Side-chain swaps in a minibinder against RimM

The target is the ribosome maturation factor RimM from Thermotogales.

Target sequence: MMRRVEDLLKDKIPYGILSNTHGLNGDLKLYLFSNMPELVEKITEAVAYNESQKKFVIVKFSKVRKASDYFIVHLTGIDTISEAEKLKGFIIYLDKSFFPKSKDGEYYFFEILNAEVYDNAGEFIGIVEDIIETGNNDVIVVKKEKEEVLIPVIERYILKIDKEAKKIIVNMPEWLE

Starting binder: MLESMDPEDAFDIFAAILPQLYNAFGGIDEDLYERMLRIAEKIEEGDEEDREEIIEELRELWEDFQREINRLFRRKRFQ

Predicted complex (target, then binder):
Amino acid sequence: MMRRVEDLLKDKIPYGILSNTHGLNGDLKLYLFSNMPELVEKITEAVAYNESQKKFVIVKFSKVRKASDYFIVHLTGIDTISEAEKLKGFIIYLDKSFFPKSKDGEYYFFEILNAEVYDNAGEFIGIVEDIIETGNNDVIVVKKEKEEVLIPVIERYILKIDKEAKKIIVNMPEWLE
Amino acid sequence: MLESMDPEDAFDIFAAILPQLYNAFGGIDEDLYERMLRIAEKIEEGDEEDREEIIEELRELWEDFQREINRLFRRKRFQ
């Protein structure tokens, strides 16, 4: 695998899959992984990748319409069923910027899961391994080797979430030496 | 969303997506990947007696994957 393939998918989020052909004019069925179907109408250009074939294609969406549990899409230059068949199984990836940005004081779970955690003195505490949802505040499970630290996601303990760097700065709870 | 899809087609989807999710999200769930590999071995063995079991395992795997994906996009506000 060339180094360029990994760079192409960096910061890309799998959005849906081209599962099957539709009709005789090159249309394809698109099933979404995401619960944000409103983004499909904003797609003009996207990366399509098939891991089993190790192939990338840049695709342009020219028509999109909603059907039952999927969308029917037409891709520019894919005008026959034979051409569409070659794209079966390709995953559509979107840059993370297509998704609504979290505001200050908000976070997506994907922004903090696997993030590096440091204290306010710069000492590495561990990696966010999991998020425990309670009725009020979430708790991040921060793991370093065999040690785990539970840190509530509240302003007293979470000093900064650097979403771009995937780093979290914390004020360690006193119960944890 | 993929509930109406042929379970064997769902397996192809998992084979295409799991390596990329592993790279993009830092190994979201190694258990899902290992379960997929075991199902792939059963399919390659081609035992007809296992077909219904394989379909149910694929359905369960897909449901767990959808829950994990939807969980990743859950947005919270903290105090």
């Amino acid at each position: 695998m060339m180094r360029r393939v990994e760079d192409l998918l960096k910061d890309k989020i799998p959005y849906g899959i081209l599962s099957n052909t539709h009709g005789l004019n090159g249309d394809l069925k698109l099933y979404l992984f995401s619960n944000m179907p409103e983004l499909v109408e904003k797609i003009t250009e996207a990366v399509a990748y098939n891991e089993s074939q190790k192939k990338f294609v840049i695709v342009k969406f020219s028509k999109v319409r909603k059907a039952s549990d999927y969308f029917i899409v037409h891709l520019t230059g894919i005008d026959t069923i034979s051409e569409a068949e070659k794209l079966k199984g390709f995953i559509i990836y979107l840059d993370k910027s297509f998704f609504p940005k979290s505001k200050d004081g908000e976070y997506y779970f994907f922004e903090i899961l696997n993030a590096e955690v440091y204290d306010n003195a710069g000492e590495f505490i561990g990696i966010v391994e999991d998020i425990i949802e309670t009725g009020n505040n979430d708790v991040i499970v921060v793991k370093k080797e065999k040690e785990e630290v539970l840190i509530p996601v509240i302003e007293r303990y979470i000093l900064k979430i650097d979403k771009e760097a995937k780093k979290i700065i914390v004020n360690m709870p006193e119960w944890l030496e | 969303m993929l509930e109406s899809m042929d379970p064997e087609d769902a397996f192809d989807i998992f084979a295409a997506i799991l390596p990329q999710l592993y790279n993009a999200f830092g190994g979201i769930d190694e258990d899902l990947y290992e379960r997929m590999l075991r199902i792939a071995e059963k399919i390659e063995e081609g035992d007809e007696e296992d077909r219904e079991e394989i379909i149910e395992e694929l359905r369960e795997l897909w449901e767990d994957f959808q829950r994990e994906i939807n969980r990743l996009f859950r947005r919270k506000r903290f105090q």

Every structure and binding outcome here comes from prediction, and none was measured.

Step 1. I17V/F73L/R75Y/K76E changes the binder's first helix, third helix and C-terminal tail together. The starting design cannot be placed reliably on RimM, so the old residues have no assignable partners. Once these swaps are in the sequence, predicted affinity is about the same. The variant cannot be placed either, and the starting design remains the current lead.

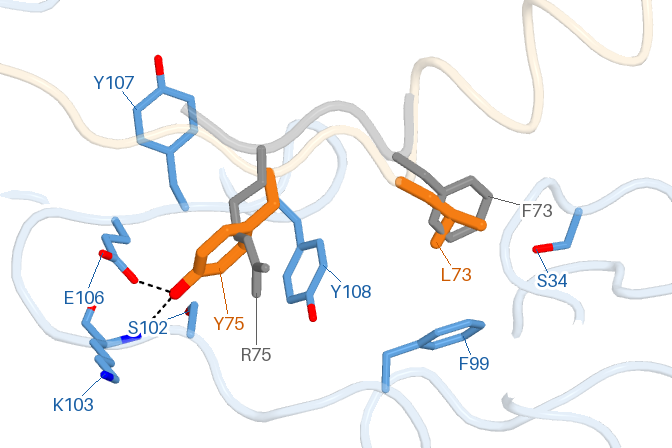
F73L and R75Y near target Ser34, Phe99, Glu106 and Tyr108, with old side chains gray, new ones orange and target residues blue. Throughout, dashed lines are the polar contacts of just the one model drawn; the text follows the consensus of the predictions, so the two can differ.

Step 2. Q20N shortens an amide side chain in the first helix, where Gln20 likewise has no known partner. The mutant should bind much as the current lead does. Its position on the target is still uncertain, so there is no chemistry to interpret, and the swap is dropped.

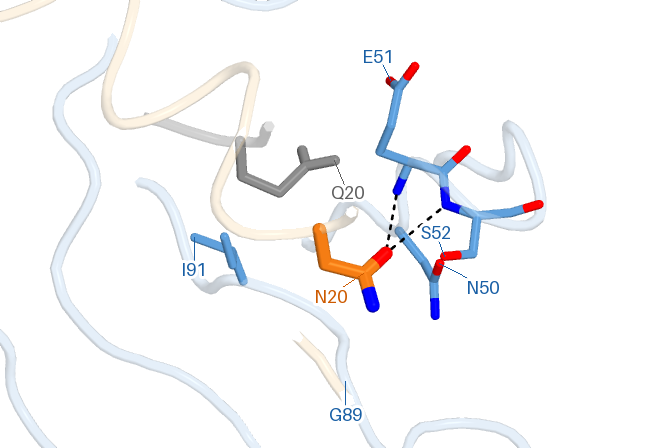
Q20N with target Asn50, Glu51, Ser52 and Ile91.

Step 3. F78I replaces the tail's Phe78, also without defined contacts, with a branched aliphatic residue. Introducing it raises predicted affinity, and this becomes the current lead. The binder now docks convincingly. Ile78 makes a main-chain hydrogen bond with target Gly105 and nestles among target Tyr107, Val153, Ile154, Glu155 and Ile161. This largely hydrophobic pocket probably accommodates isoleucine better than a broad, rigid ring, giving the tail an anchor.

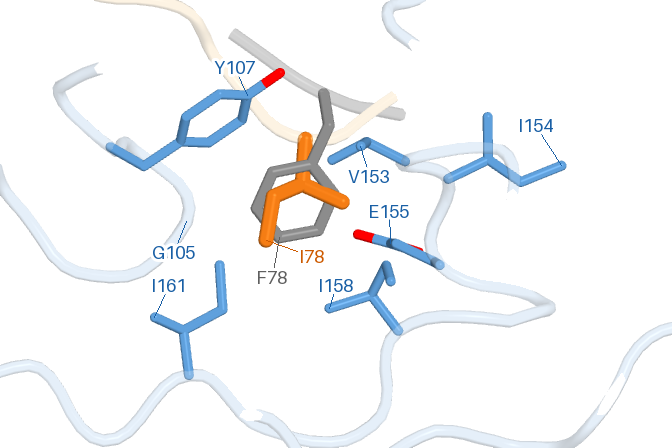
F78I with target Gly105, Tyr107, Val153, Ile154 and Ile161.

Step 4. I13L moves the branch point of binder Ile13, which lies in the first helix against target Ile17 and Ser19. The binder bearing it is expected to stick about as well as the current lead, and the swap is not kept. Leucine has the same partners, although binder Gln20 loses its hydrogen bond to the target's Glu51 backbone. The patch seems to accept either shape of aliphatic side chain.

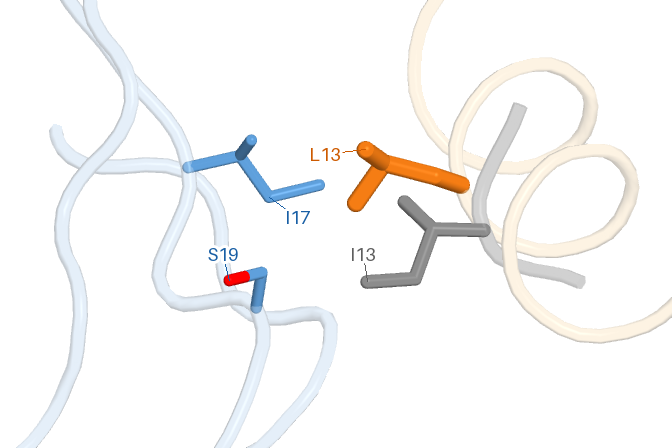
I13L with target Ile17 and Ser19.

Step 5. Q20N is tried on the docked binder, where Gln20 rests against target Asn50, Glu51 and Ile91 and hydrogen-bonds to the Glu51 backbone. With asparagine there, computed affinity is essentially unchanged, so the current lead stands. The shorter amide reproduces those contacts, which probably explains the tie. A salt bridge also appears between binder Arg71 and target Glu133, with no evident benefit.

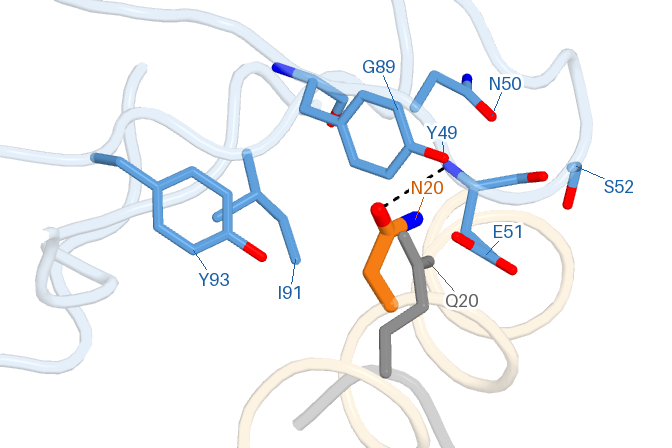
Q20N with target Asn50, Glu51, Ile91 and Tyr93.

Step 6. F73M puts a flexible chain in place of a third-helix ring that contacts target Ile13, Ser34, Met36, Phe99 and Phe110. The mutant should bind about as avidly as the current lead, and it is set aside. Methionine retains only Ile13 and Phe99, while binder Asn70 gains a hydrogen bond to the target's Phe33 backbone. Either that bond compensates, or the lost packing was worth little.

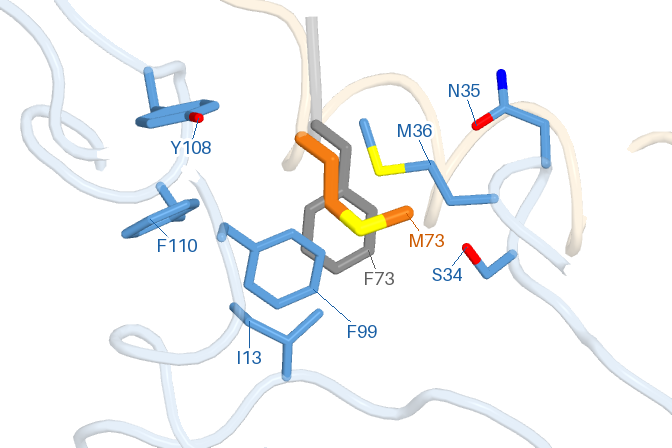
F73M with target Ile13, Ser34, Met36, Phe99 and Phe110.

Step 7. F73Y adds a hydroxyl to the same ring, in its cluster of target Ile13, Ser34, Met36, Phe99 and Phe110. The swap raises modelled affinity and is carried forward. Tyr73 keeps all those partners but Phe110 and hydrogen-bonds to the backbone of target Pro14, which binder Ile69 now also touches. The Asn70 bond and Arg71 salt bridge reappear, while binder Gln20 loses its hydrogen bond and Arg75 some packing. Since the Asn70 and Arg71 contacts each arose earlier without a gain, the likelier cause is the hold on Pro14, using a hydroxyl that phenylalanine and methionine lack.

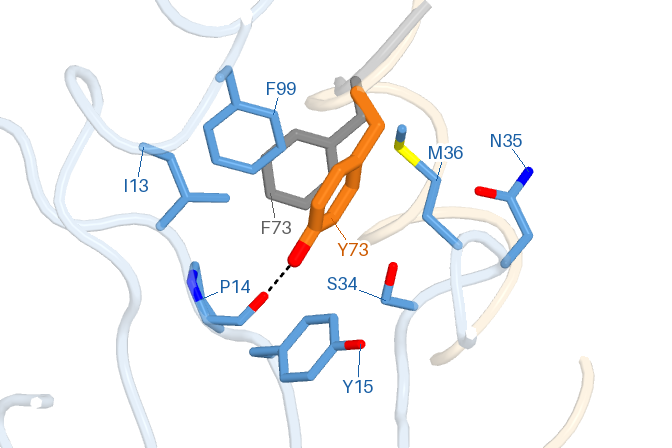
F73Y with target Ile13, Pro14, Ser34, Met36 and Phe99.

Step 8. W62Q exchanges the third helix's Trp62, which lies against target Tyr31 and Phe33, for a polar residue. This binder is predicted to stick less well than the current lead and is discarded. Gln62 finds no lasting partner, binder Phe65 and Gln66 come away from Phe33, and Gln66 loses its hydrogen bond to the target's Leu32 backbone. New contacts from binder Met1 and Leu2 do not make up for this. The target's aromatic patch apparently needs a hydrophobic face opposite it.

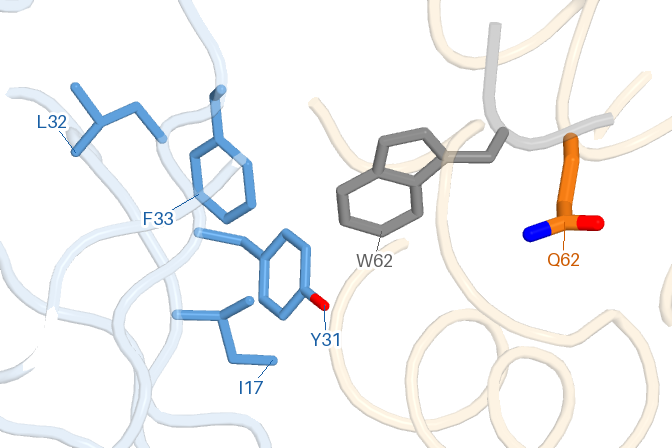
W62Q with target Tyr31, Leu32 and Phe33.

Step 9. M1Y alters the binder's first residue, which only grazes target Asp69. Once tyrosine is in, expected affinity is about the same, and the current lead is retained. Tyr1 makes no persistent contact, and at the other end binder Gln79 loses a hydrogen bond to the target's Asn136 backbone. Position 1 is probably too peripheral to matter much.

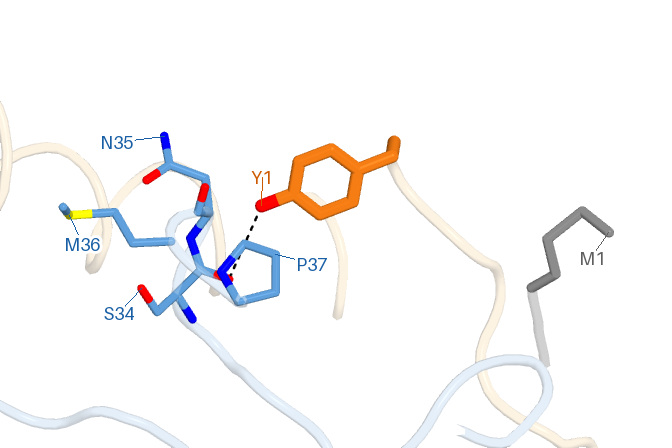
M1Y with target Ser34, Asn35, Met36 and Pro37.

Step 10. Q20N/F25H/R74G/K76W touches both ends of the interface. Binder Gln20 contacts target Tyr49, Glu51 and Ile91, while Phe25, in the following loop, has no regular partner. In the tail, Arg74 and Lys76 make main-chain bonds with target Phe109 and Tyr107 and salt bridges with Glu133 and Asp138, respectively. The mutant should bind more avidly than the current lead, and all four swaps are kept.

Trp76 preserves the main-chain bond and spreads across target Tyr107, Phe109, Ile131, Glu133 and Asp138. Gly74 only brushes the surface, Asn20 stays against Glu51 and Ile91, and His25 remains unengaged. Binder Trp62 and Tyr73 gain packing, whereas Leu72 lets go of target Phe110 and the salt bridges from positions 71, 74 and 76 vanish. Burying the indole may outweigh those exposed ion pairs, but no single swap can be credited.

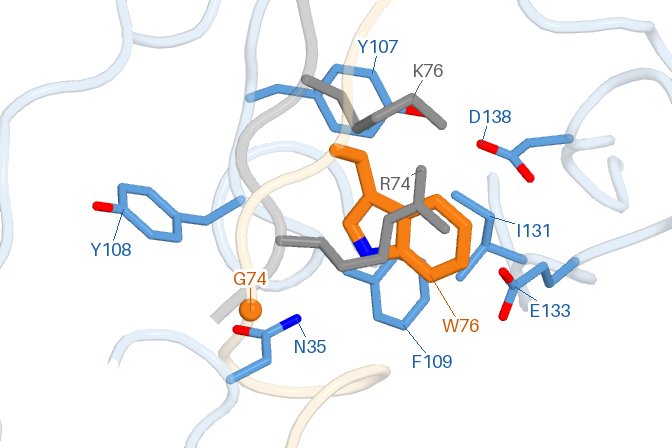
K76W and R74G with target Tyr107, Phe109, Ile131, Glu133 and Asp138.

Step 11. S4N enlarges Ser4, in the binder's N-terminal loop, which makes only glancing contact with target Asp69. Introducing it lowers predicted affinity, so it is dropped. Asn4 does form a hydrogen bond from its backbone to Asp69, and the contacts do not explain the loss.

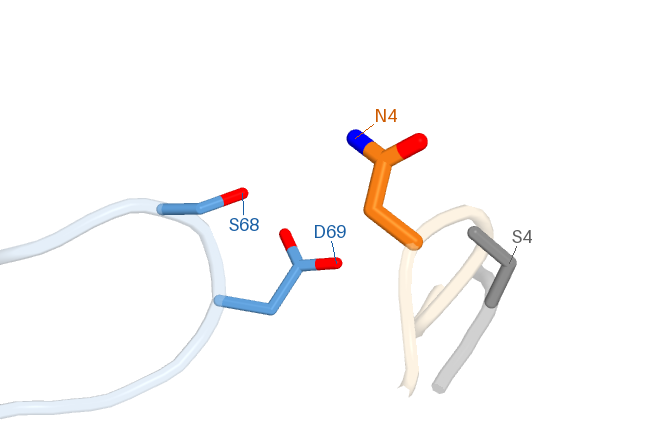
S4N with target Ser68 and Asp69.

Step 12. S4N/W76F pairs that swap beside target Asp69 with a smaller ring for Trp76, which covers target Tyr107, Phe109, Ile131, Glu133 and Asp138. The resulting binder is expected to stick worse than the current lead and is not kept. Asn4 leans on Asp69. Phe76 holds the main-chain bond but trades the acidic residues for target Tyr108, Ile112 and Val153. Binder Gly74 gains a main-chain bond with Phe109, while Ile78 loses packing against Gly105. Because S4N is unfavorable alone, the loss cannot be pinned on phenylalanine.

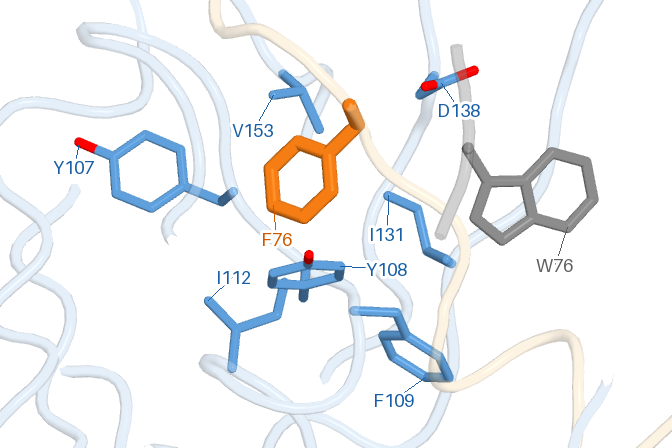
W76F with target Tyr107, Tyr108, Phe109, Ile112, Ile131 and Val153.

Step 13. L72V shortens Leu72, near the end of the third helix and in light contact with target Phe109 and Phe110. With valine in the sequence, computed affinity is lower, and the current lead stays. Val72 skims the same rings, so the contacts offer no explanation. Valine's beta branch is less comfortable in a helix, which might unsettle the approach to the tail.

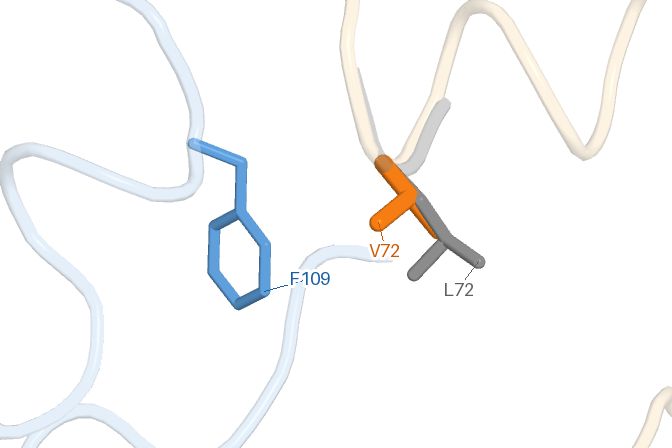
L72V with target Phe109.

Step 14. N70Y replaces the third helix's Asn70, which sits against target Ser34 and Asn35 and hydrogen-bonds to the backbone of Phe33 and Asn35. The mutant should bind far less avidly than the current lead and is discarded. It no longer docks in any dependable orientation. A compact amide can both donate and accept hydrogen bonds close to the target's main chain, whereas tyrosine probably breaks that arrangement and crowds the loop.

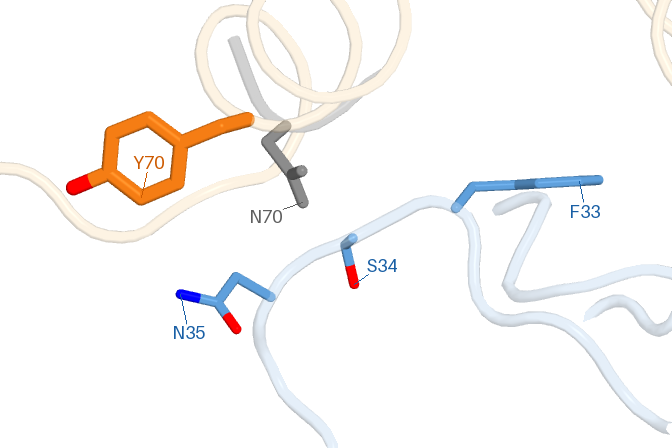
N70Y with target Phe33, Ser34 and Asn35.

Step 15. I13A/F65M trims binder Ile13, now against target Ser19 and Tyr31, and replaces the third helix's Phe65, which meets target Phe33. Introducing the pair lowers modelled affinity, and neither is kept. Both new residues fall out of steady contact. Binder Asp9 also loses its hydrogen bond and packing with Tyr31, and Ala16 leaves target Gly89, though Arg75 gains a salt bridge with target Glu38. Thinner hydrophobic cover around Tyr31 and Phe33 is the likely cost, but the swaps cannot be separated.

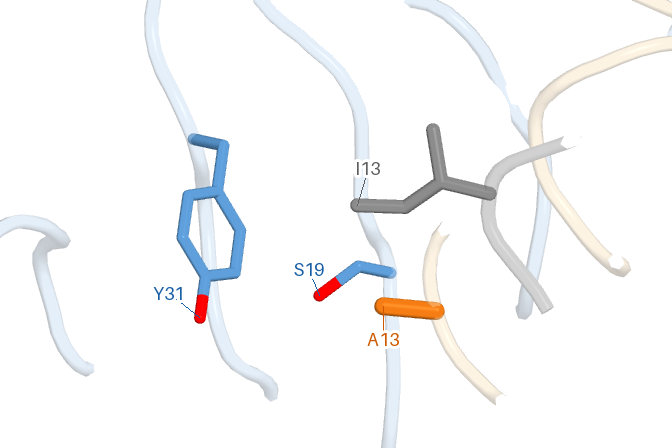
I13A with target Ser19 and Tyr31.

Step 16. I17G/W62F removes the side chain of binder Ile17, which just reaches the target's own Ile17, and shrinks Trp62, which contacts target Ile17, Tyr31, Leu32 and Phe33. The binder bearing both is predicted to stick better and becomes the current lead. Phe62 keeps Tyr31 and Phe33, as glutamine did not, and Gly17 lightly touches target Ile17, Gly89 and Ile91. Binder Asn20 leaves Ile91 and gains hydrogen bonds to target Asn50 and Ser52, while binder Ala16 and Asn23 lose their contacts with Gly89 and Glu51. Less bulk may let the first helix settle differently, though neither swap is tested alone.

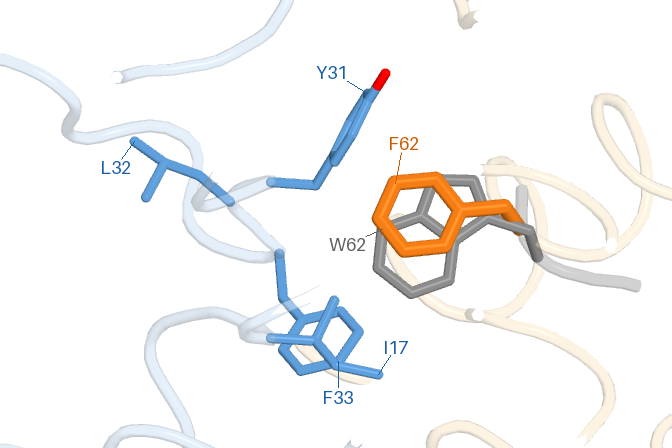
W62F with target Ile17, Tyr31, Leu32 and Phe33.

Step 17. D12S removes a charge from the first helix, where Asp12 hydrogen-bonds to target Asn20 and forms a salt bridge with target Lys88. Once serine is in the sequence, predicted affinity is higher, and the swap is kept. Ser12 hydrogen-bonds to the backbone of target Ser19, and binder Asp9 takes over the bond to target Asn20. A small hydroxyl close to the main chain plausibly offers more than an exposed salt bridge, with less cost in shedding water.

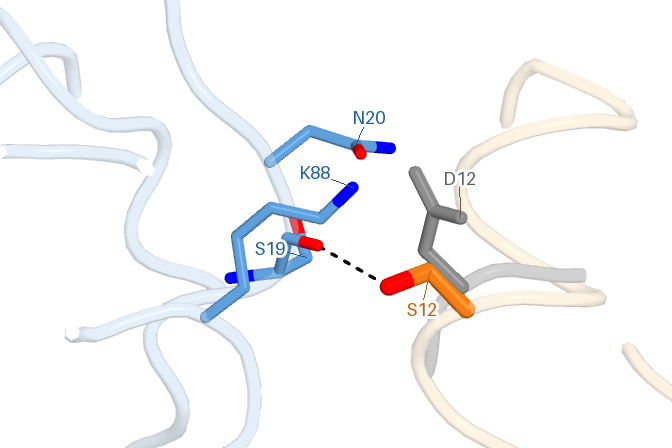
D12S with target Ser19, Asn20 and Lys88.

The best design overall carries D12S/I17G/Q20N/F25H/W62F/F73Y/R74G/K76W/F78I. It has a confidently modelled interface and is predicted to bind far better than the start.

Final binder: MLESMDPEDAFSIFAAGLPNLYNAHGGIDEDLYERMLRIAEKIEEGDEEDREEIIEELRELFEDFQREINRLYGRWRIQ

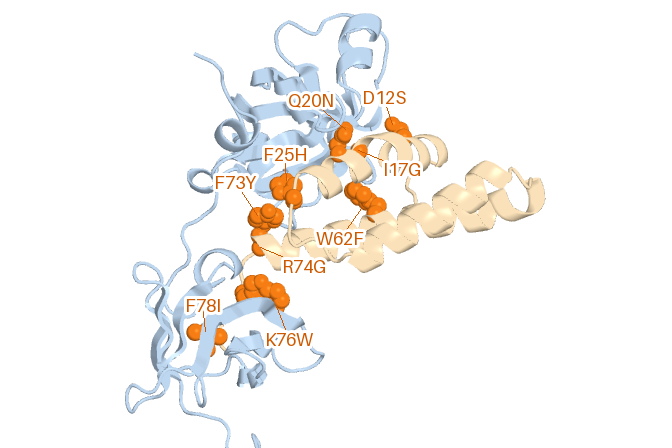
The final complex, with the target pale blue, the binder pale orange and side chains that differ from the start as orange spheres.

The predictions favor a tail that pairs its main chain with target Gly105, Tyr107 and Val153, anchored by a branched aliphatic residue at binder position 78 in the pocket lined by Tyr107, Val153, Ile154 and Ile161. Tryptophan at 76 fits across target Tyr107 and Ile131, though its own contribution is not isolated.

Along the third helix, they favor an aromatic ring at 62 facing target Tyr31 and Phe33, asparagine at 70 bonding to the backbone of target Phe33 and Asn35, leucine over valine at 72, and tyrosine at 73 beside target Ile13 and Pro14. Along the first helix, they favor serine at 12, a sizeable aliphatic residue at 13 and an amide at 20 near target Asn50 and Ser52, with glycine at 17 supported only in combination with Phe62. Serine is preferred at 4, where it ends up hydrogen-bonding to target Ser68 and Asp69.

The swaps predicted to hurt are a bulky ring at 70 above all, then glutamine at 62, valine at 72, asparagine at 4, and trimming 13 and 65 together. Several salt bridges are given up as predicted binding improves, so fitted hydrophobic contacts and hydrogen bonds to the target's backbone look like the better things to preserve.